User: The target is UPF0225 protein H5V45_06815 from Actinomycetes.

Target sequence: MPLQQPCPCGSATSYDACCGRLHRGAVPAVTAEQLMRARYAAYALGEQDYLFRSWHPRTRPDDLEPSPGMTWTGLDVLDTVAGGPDDQEGEVAFVAHYRTAGGAGELRERSRFTRRAGRWVYVDGDAQVPLR

Starting minibinder: MSRREELEERRRELLRLREALRGAGGKTLKELKEMIREEFGSGIVYMLGNFASPSEAEKTRNILMQFVAVHKANIAEELRRVEEELRRLQ

Modelled complex:
């Protein structure tokens, strides 16, 4: 199917009009939340280059490769702290839903972001995998 | 593929996953990451974040063990459903 499908990040717009603009480099992320949504969509769609470019170099994994067997199935943004257009740091709390061969699950994380050379990048986060 | 054959294949997959998870508590962090990457994909490992210090390594291990616990429970439930449906097809 064409890129007219809904954006994986859960916005009301198509991928092409939402996170796809960030993935192809047409616009930078303006807020930490926008970056977080674009990174989620990149995981969901296998946009590994975007994940690499948007990760703080100090915290980025050495071997960031896709692996089959996992599907990201939804995103709920719960809260933000700072991370606006004029901020230098921000936090975004979210729930990411997924499915594996072993069944469905949720990843909860409060992610930290910082502005580096004028661009938002992901630093790290406090994650949980709820039992319920 | 027939419905019975699909269910048998699914059952074999679930049994393999159950066995892979059985020994998770005895693994080092490196071994646990490798098992999860191999069986469930690298995305979970990266989304759970990285660690930069020994205290972060313990946190990471605990989060991965939460993942294991969830999927042990999911596998058990799904096996029960698959085995029940196979019995109904006898």

Reply: Every structure here, and every gain, loss or tie, is a computational estimate rather than a measurement.

User: The first trial makes two binder swaps, I44→E and N50→S. I44 rests against target M70, W72 and Y98, and N50 hydrogen-bonds to the backbone of target T59. Does this strengthen binding?

Reply: No, predicted binding gets much weaker, and the starting design remains the current lead. The variant cannot be placed reliably on the target. Burying a charge among those greasy side chains is a plausible cause, though N50→S may contribute.

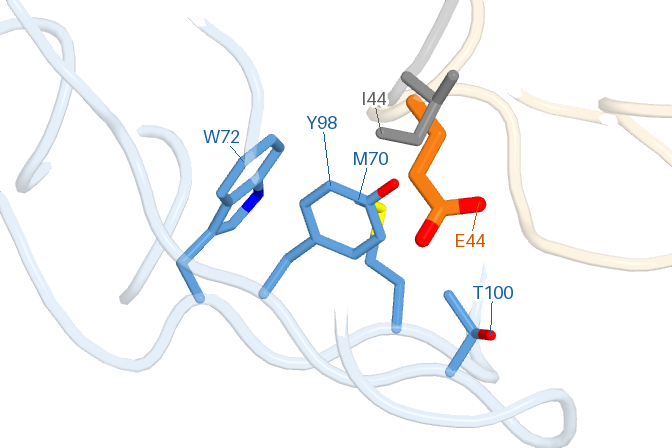
I44→E, laid onto the earlier design's pose near target M70, W72 and Y98, with the old side chain gray, the new one orange and target residues blue. Only one of the repeated predictions is pictured each time, with dashes for its possible hydrogen bonds; the text goes by what most predictions agree on, which may be fewer bonds.

User: Suppose someone swaps in G43→S and Y46→Q on binder helix 3. G43 only grazes target Y43, M70 and W72. Y46 lies against target P61, D63 and L64, hydrogen-bonding to D63. Would that be an upgrade?

Reply: Yes, a predicted upgrade, and both swaps enter the current lead. S43 nestles against target W72 and hydrogen-bonds to it, while Q46 bonds to the backbone of target D63 and E65. A small hydroxyl and a flexible amide seem to suit these polar groups, but the credit can't be divided.

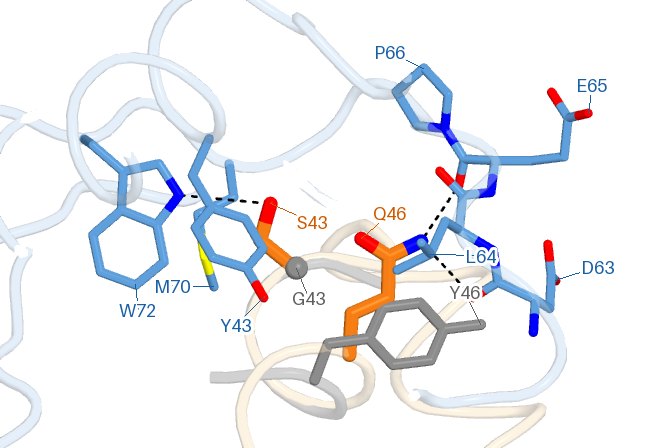
G43→S and Y46→Q near target D63, L64, E65 and W72.

User: Binder L48 just brushes target A127, and binder I75 just brushes target G102. How does L48→M with I75→V stack up against the current lead?

Reply: Behind it in the predictions. M48 reaches target L107, and V75 stays marginal. Binder Q46 and N50 lose hydrogen bonds to the target backbone, which may outweigh the added hydrophobic contact.

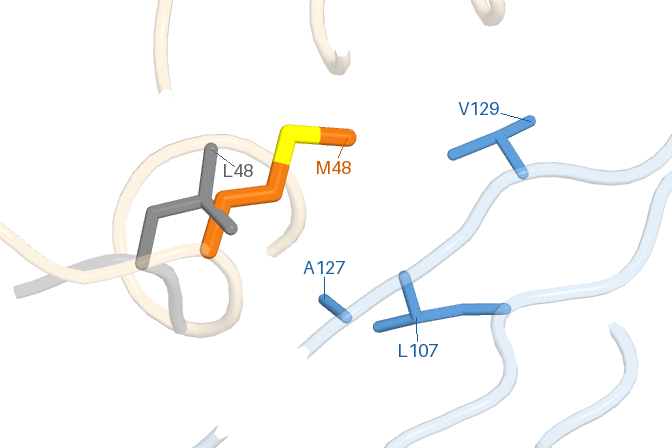
L48→M near target L107, A127 and V129.

User: Binder S43 bonds to target W72, and Q46 to the backbone of target D63 and E65. Explain briefly how S43→G with Q46→K changes binding.

Reply: It sharply erodes predicted binding. Glycine hardly reaches W72, and lysine keeps contact with target L64 but makes neither backbone bond. Losing polar anchors at both positions is the likely cost.

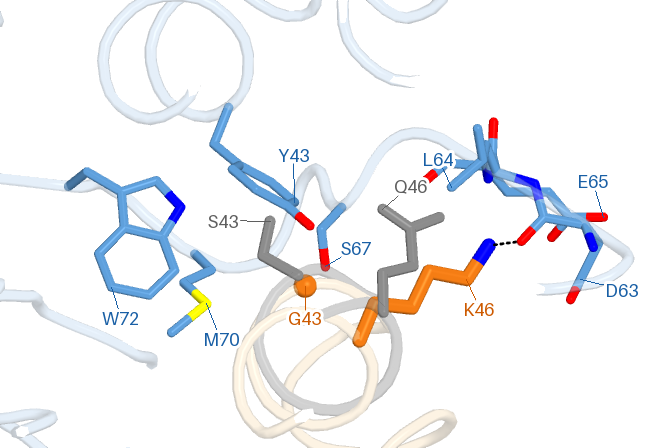
S43→G and Q46→K near target D63, L64, E65 and W72.

User: Binder L17, in helix 1, leans on target A101, while I75, in helix 4, skims target G102. Quick check on L17→I with I75→M: gain, loss or wash?

Reply: A large predicted loss. I17 still meets A101 and M75 now sits against G102, but binder H71 loses its hydrogen bond to target T100 while finding other partners. These small shifts don't readily explain the drop.

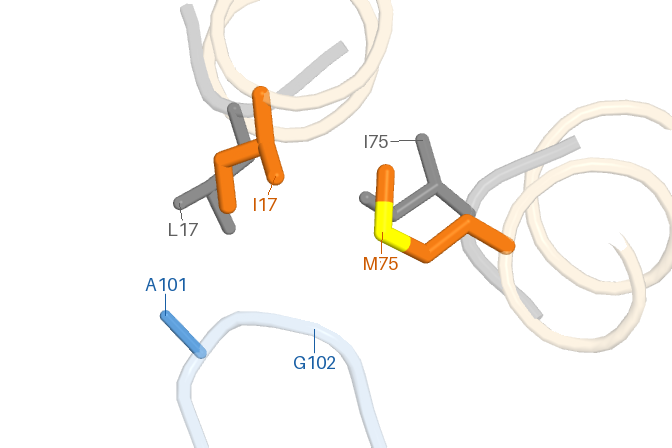
L17→I and I75→M beside target A101 and G102.

User: Binder F40, in helix 2, covers target T100 and shares a backbone hydrogen bond with target M70. L17 touches target A101. Does L17→V with F40→L strengthen binding?

Reply: No, modelled binding gets much weaker. V17 has no lasting contact, and L40 only grazes the target, without the backbone bond. Both side chains shrink, probably leaving the patch around target T100 and A101 poorly covered.

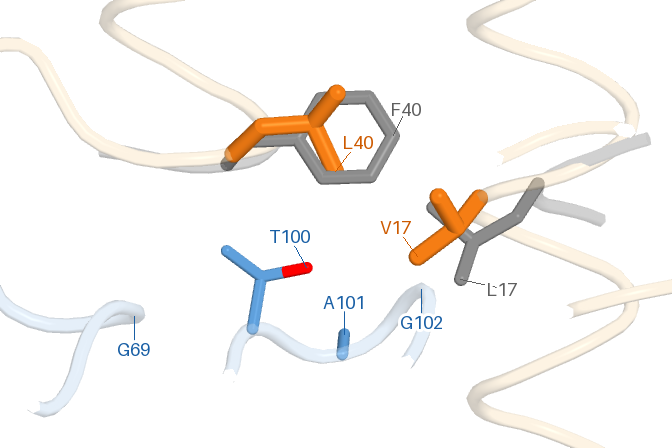
L17→V and F40→L near target T100, A101 and G102.

User: Binder R37 forms a salt bridge with target D63, and binder A69 is just within reach of target L131. Would R37→Y with A69→L be an upgrade?

Reply: No, a steep predicted downgrade. Tyrosine merely brushes target D63 and E65, and leucine gets no better hold on L131. The likely problem is giving up a positive charge beside an acidic loop for little in return.

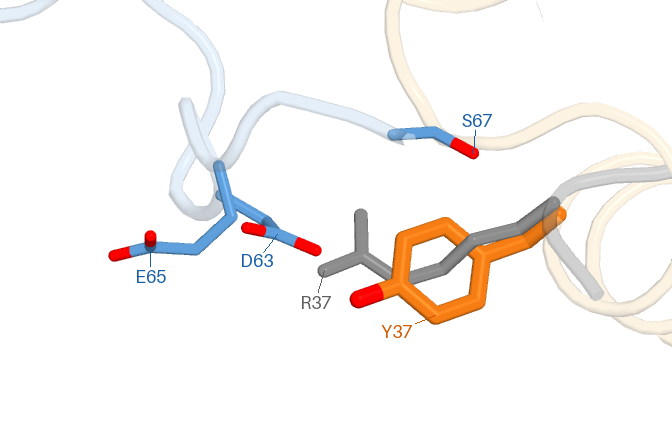
R37→Y near target D63, E65 and S67.

User: Binder S43 hydrogen-bonds to target W72, and M47 fits against target Y43, W72 and L107. How does S43→L with M47→L compare with the current lead?

Reply: It is predicted to fall far behind. L47 keeps the same partners. L43 touches target Y43, S67, M70 and W72 and gains a backbone bond to S67, but loses the bond to W72. More contact need not mean a better fit, and leucine may crowd this spot.

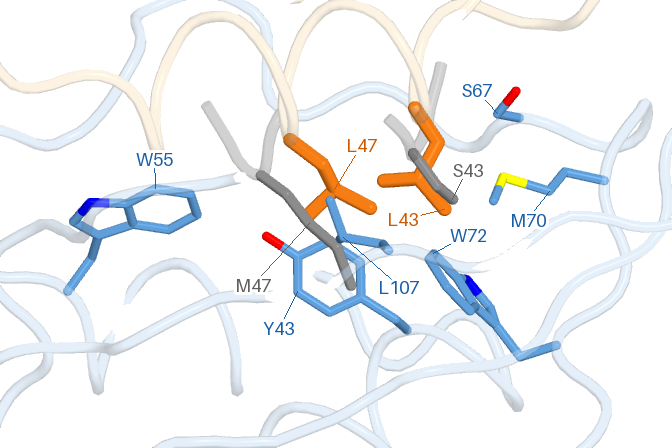
S43→L and M47→L near target Y43, M70, W72 and L107.

User: Binder Q46 touches target L64 and bonds to the backbone on either side. Binder V70 rests on target L131. What does Q46→Y with V70→S do to binding?

Reply: It heavily erodes computed binding. Y46 keeps those backbone bonds and adds contact with target W55 and P61, while S70 scarcely touches L131. Losing that hydrophobic contact may matter, though the tyrosine could share the blame.

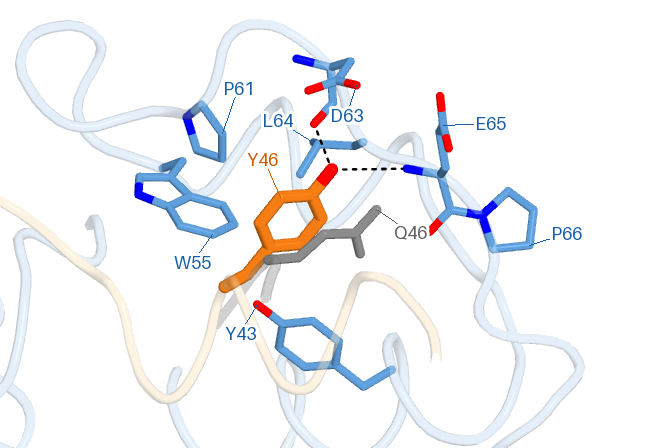
Q46→Y near target W55, P61, D63, L64 and E65.

User: Binder N50, in a loop, lies along target R60 and P61 and hydrogen-bonds to T59, R60 and D62. Binder F67 contacts target M70, Y98 and V129. N50→K with F67→Y: gain, loss or wash?

Reply: A large predicted loss. K50 moves to target W55 and Y122 and forms a salt bridge with target E109, while Y67 loses target M70. The new charge pair apparently cannot make up for the abandoned loop contacts and the altered aromatic fit.

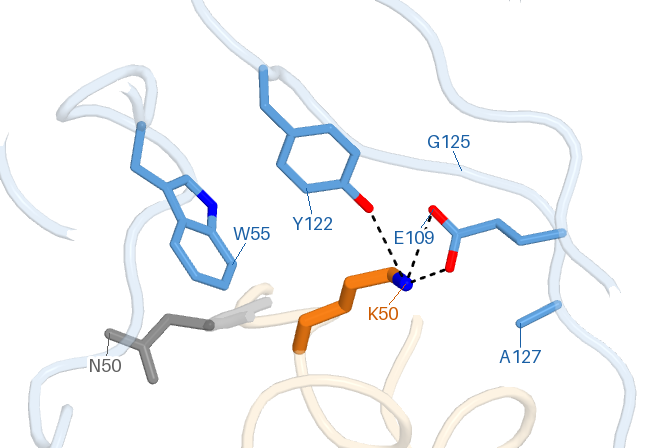
N50→K, with the old binder laid onto the new pose, near target W55, E109 and Y122.

User: Binder M47 sits against target Y43, W72 and L107, and binder Q66 touches target V129 and bonds to its backbone. Does M47→V with Q66→W strengthen binding?

Reply: No, it is expected to get far weaker. V47 keeps its neighbours, but a short, branched side chain may fill the space less well. W66 lies against target V129 and P130 without the hydrogen bond, another possible cost.

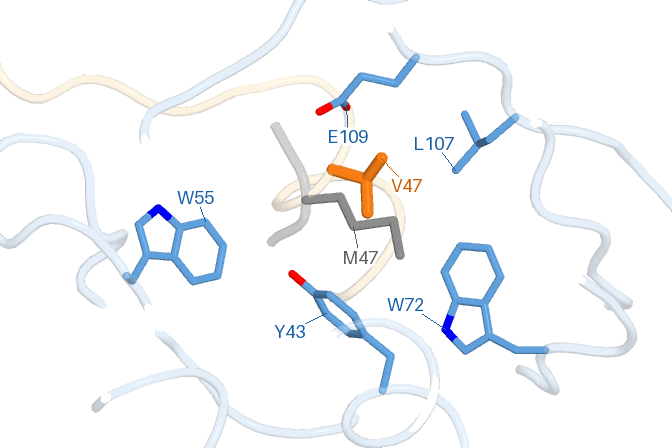
M47→V near target Y43, W72 and L107.

User: Suppose someone tries F40→Y and N50→R. Binder F40 contacts target T100 and the M70 backbone, and N50 holds the target loop from T59 to D62. An upgrade?

Reply: No, a major downgrade in the model. Y40 keeps T100 but loses the backbone bond. R50 leaves the loop for target Y122 and D124, much as lysine does, suggesting that long, positive side chains fit poorly here.

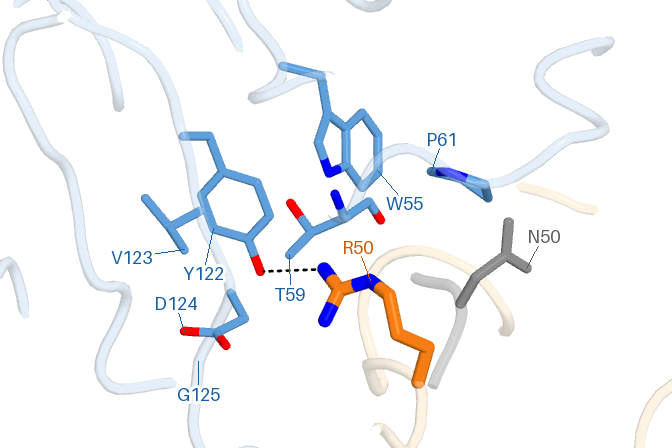
N50→R near target T59, P61, Y122 and D124.

User: With binder N50 on that same loop and F67 against target M70, Y98 and V129, how does N50→E with F67→L stack up?

Reply: Behind the current lead, by prediction. E50 finds no stable partner, perhaps repelled by target D62, and L67 retains only V129. Leucine seems too small to span the patch that phenylalanine covers.

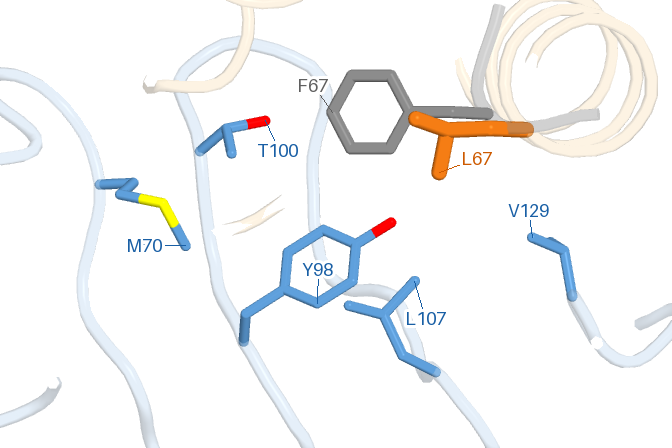
F67→L near target M70, Y98 and V129.

User: Binder R10 hydrogen-bonds to the backbone of target A101, and S43 to target W72. Explain how R10→M with S43→R changes binding.

Reply: It severely erodes predicted binding, and no trustworthy bound arrangement emerges. Methionine cannot donate arginine's side-chain hydrogen bond, and arginine may be too bulky at position 43. Without reliable contacts, both ideas are tentative.

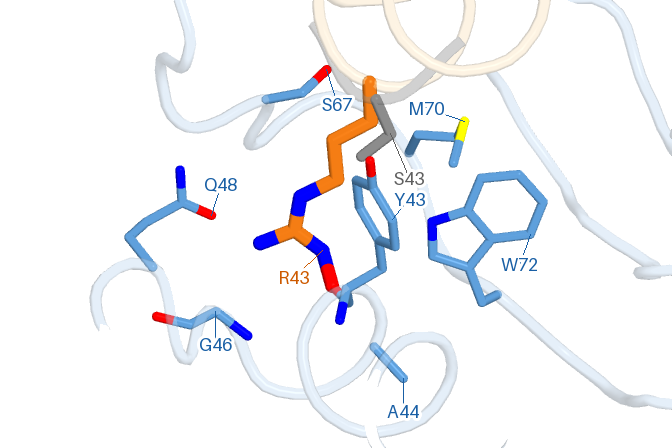
S43→R near target Y43, S67, M70 and W72.

User: Binder R10 reaches the backbone of target A101, and V70 touches target L131. R10→G with V70→I: gain, loss or wash?

Reply: A large computed loss. I70 spreads across target V129, P130 and L131, but G10 makes no steady contact and binder L17 also loses A101. Glycine removes a hydrogen bond and tends to loosen helices, so helix 1 may be letting go.

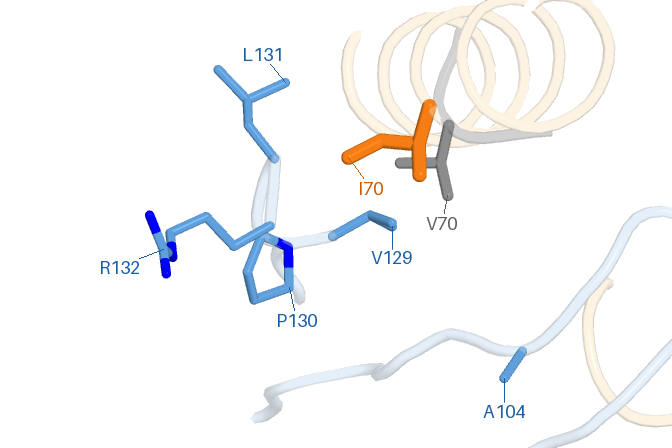
V70→I near target V129, P130 and L131.

User: In helix 4, binder H71 contacts target Y98 and G102 and hydrogen-bonds to T100, while I75 skims target G102. Does H71→E with I75→V strengthen binding?

Reply: Yes, it strengthens predicted binding, and both swaps join the current lead. E71 lies against target T100 and bonds to it, V75 remains peripheral, and binder N74 gains contact with target G102. A carboxylate is a good acceptor for a threonine hydroxyl, which may explain the gain. I75→V also appears in a losing pair, but neither swap is tested alone.

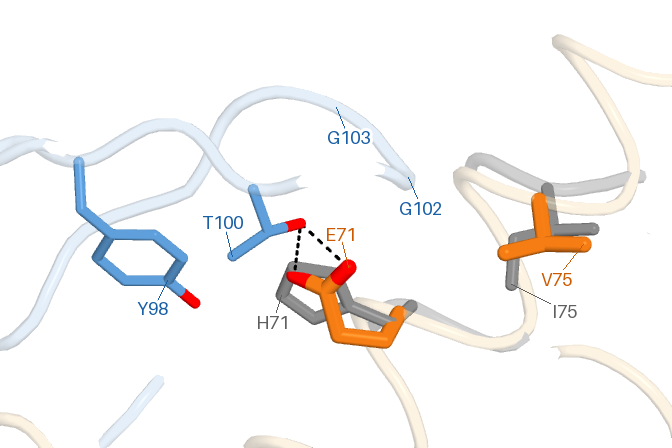
H71→E and I75→V near target Y98, T100 and G102.

User: Now binder L17 only grazes target A101 and G102, and N50 simply rests on target T59. Would L17→Y with N50→K be an upgrade?

Reply: No, a big predicted downgrade. Y17 touches target A101 and bonds to T100, while K50 again reaches target E109 and Y122. The added contacts don't explain the loss, though leaving T59 echoes the other lysine trial.

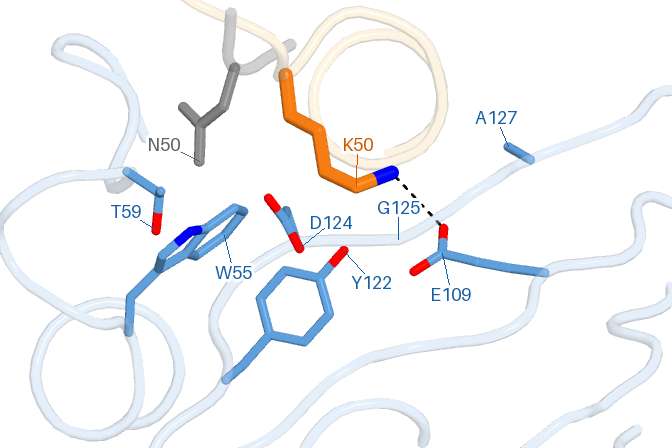
N50→K near target T59, E109, Y122 and D124.

User: Binder N50 touches target T59, and binder I63 touches target A127. How does N50→Q with I63→L compare with the current lead?

Reply: Far behind it in the predictions. L63 keeps A127 and adds target Q128, while Q50 only skims T59 and its surroundings. Even a slightly longer amide may fit badly, though leucine's different shape could also matter.

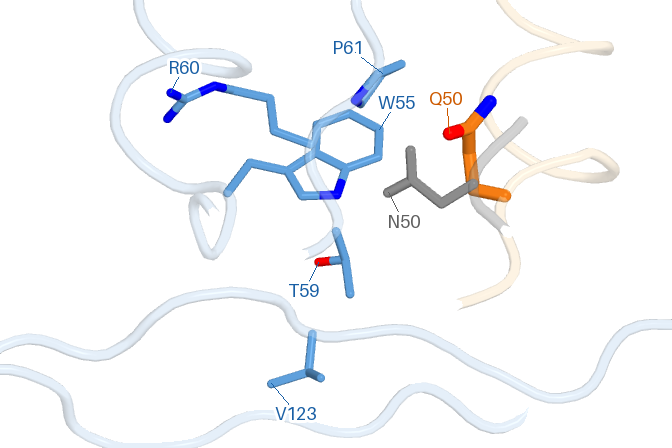
N50→Q near target W55, T59 and P61.

User: Which design is best overall?

Reply: The one carrying G43→S, Y46→Q, H71→E and I75→V. It is predicted to bind far better than the start, with a confidently modelled interface.

Final sequence: MSRREELEERRRELLRLREALRGAGGKTLKELKEMIREEFGSSIVQMLGNFASPSEAEKTRNILMQFVAVEKANVAEELRRVEEELRRLQ

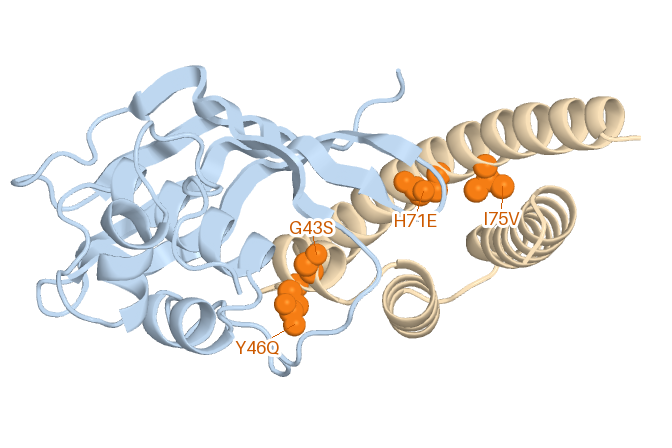
The whole final complex, with the target pale blue, the binder pale orange and side chains that differ from the start as orange spheres.

User: What does this target want from a binder?

Reply: The predictions favor a hydrophobic center edged with hydrogen bonds, carried mostly by binder helices 3 and 4. Binder I44, M47, L48 and F67 cover the patch formed by target Y43, M70, W72, Y98 and L107. Binder F40 covers target T100, and I63 and V70 lie along target A127 and L131.

Around these, the favored binder has a small hydroxyl at 43 for target W72, an amide at 46 for the backbone near target E65, and glutamate at 71 for target T100. It keeps R10, S42, Q66 and N74 for bonds to the target backbone, K59 for a salt bridge with target D126, and a compact asparagine at 50 beside target T59.

The predictions disfavor charge at binder position 44, bulk or glycine at 43, smaller side chains at 40, 67 or 70, losing R10 or R37, and every tested replacement of N50. All swaps come in pairs, so each single-position lesson is an inference.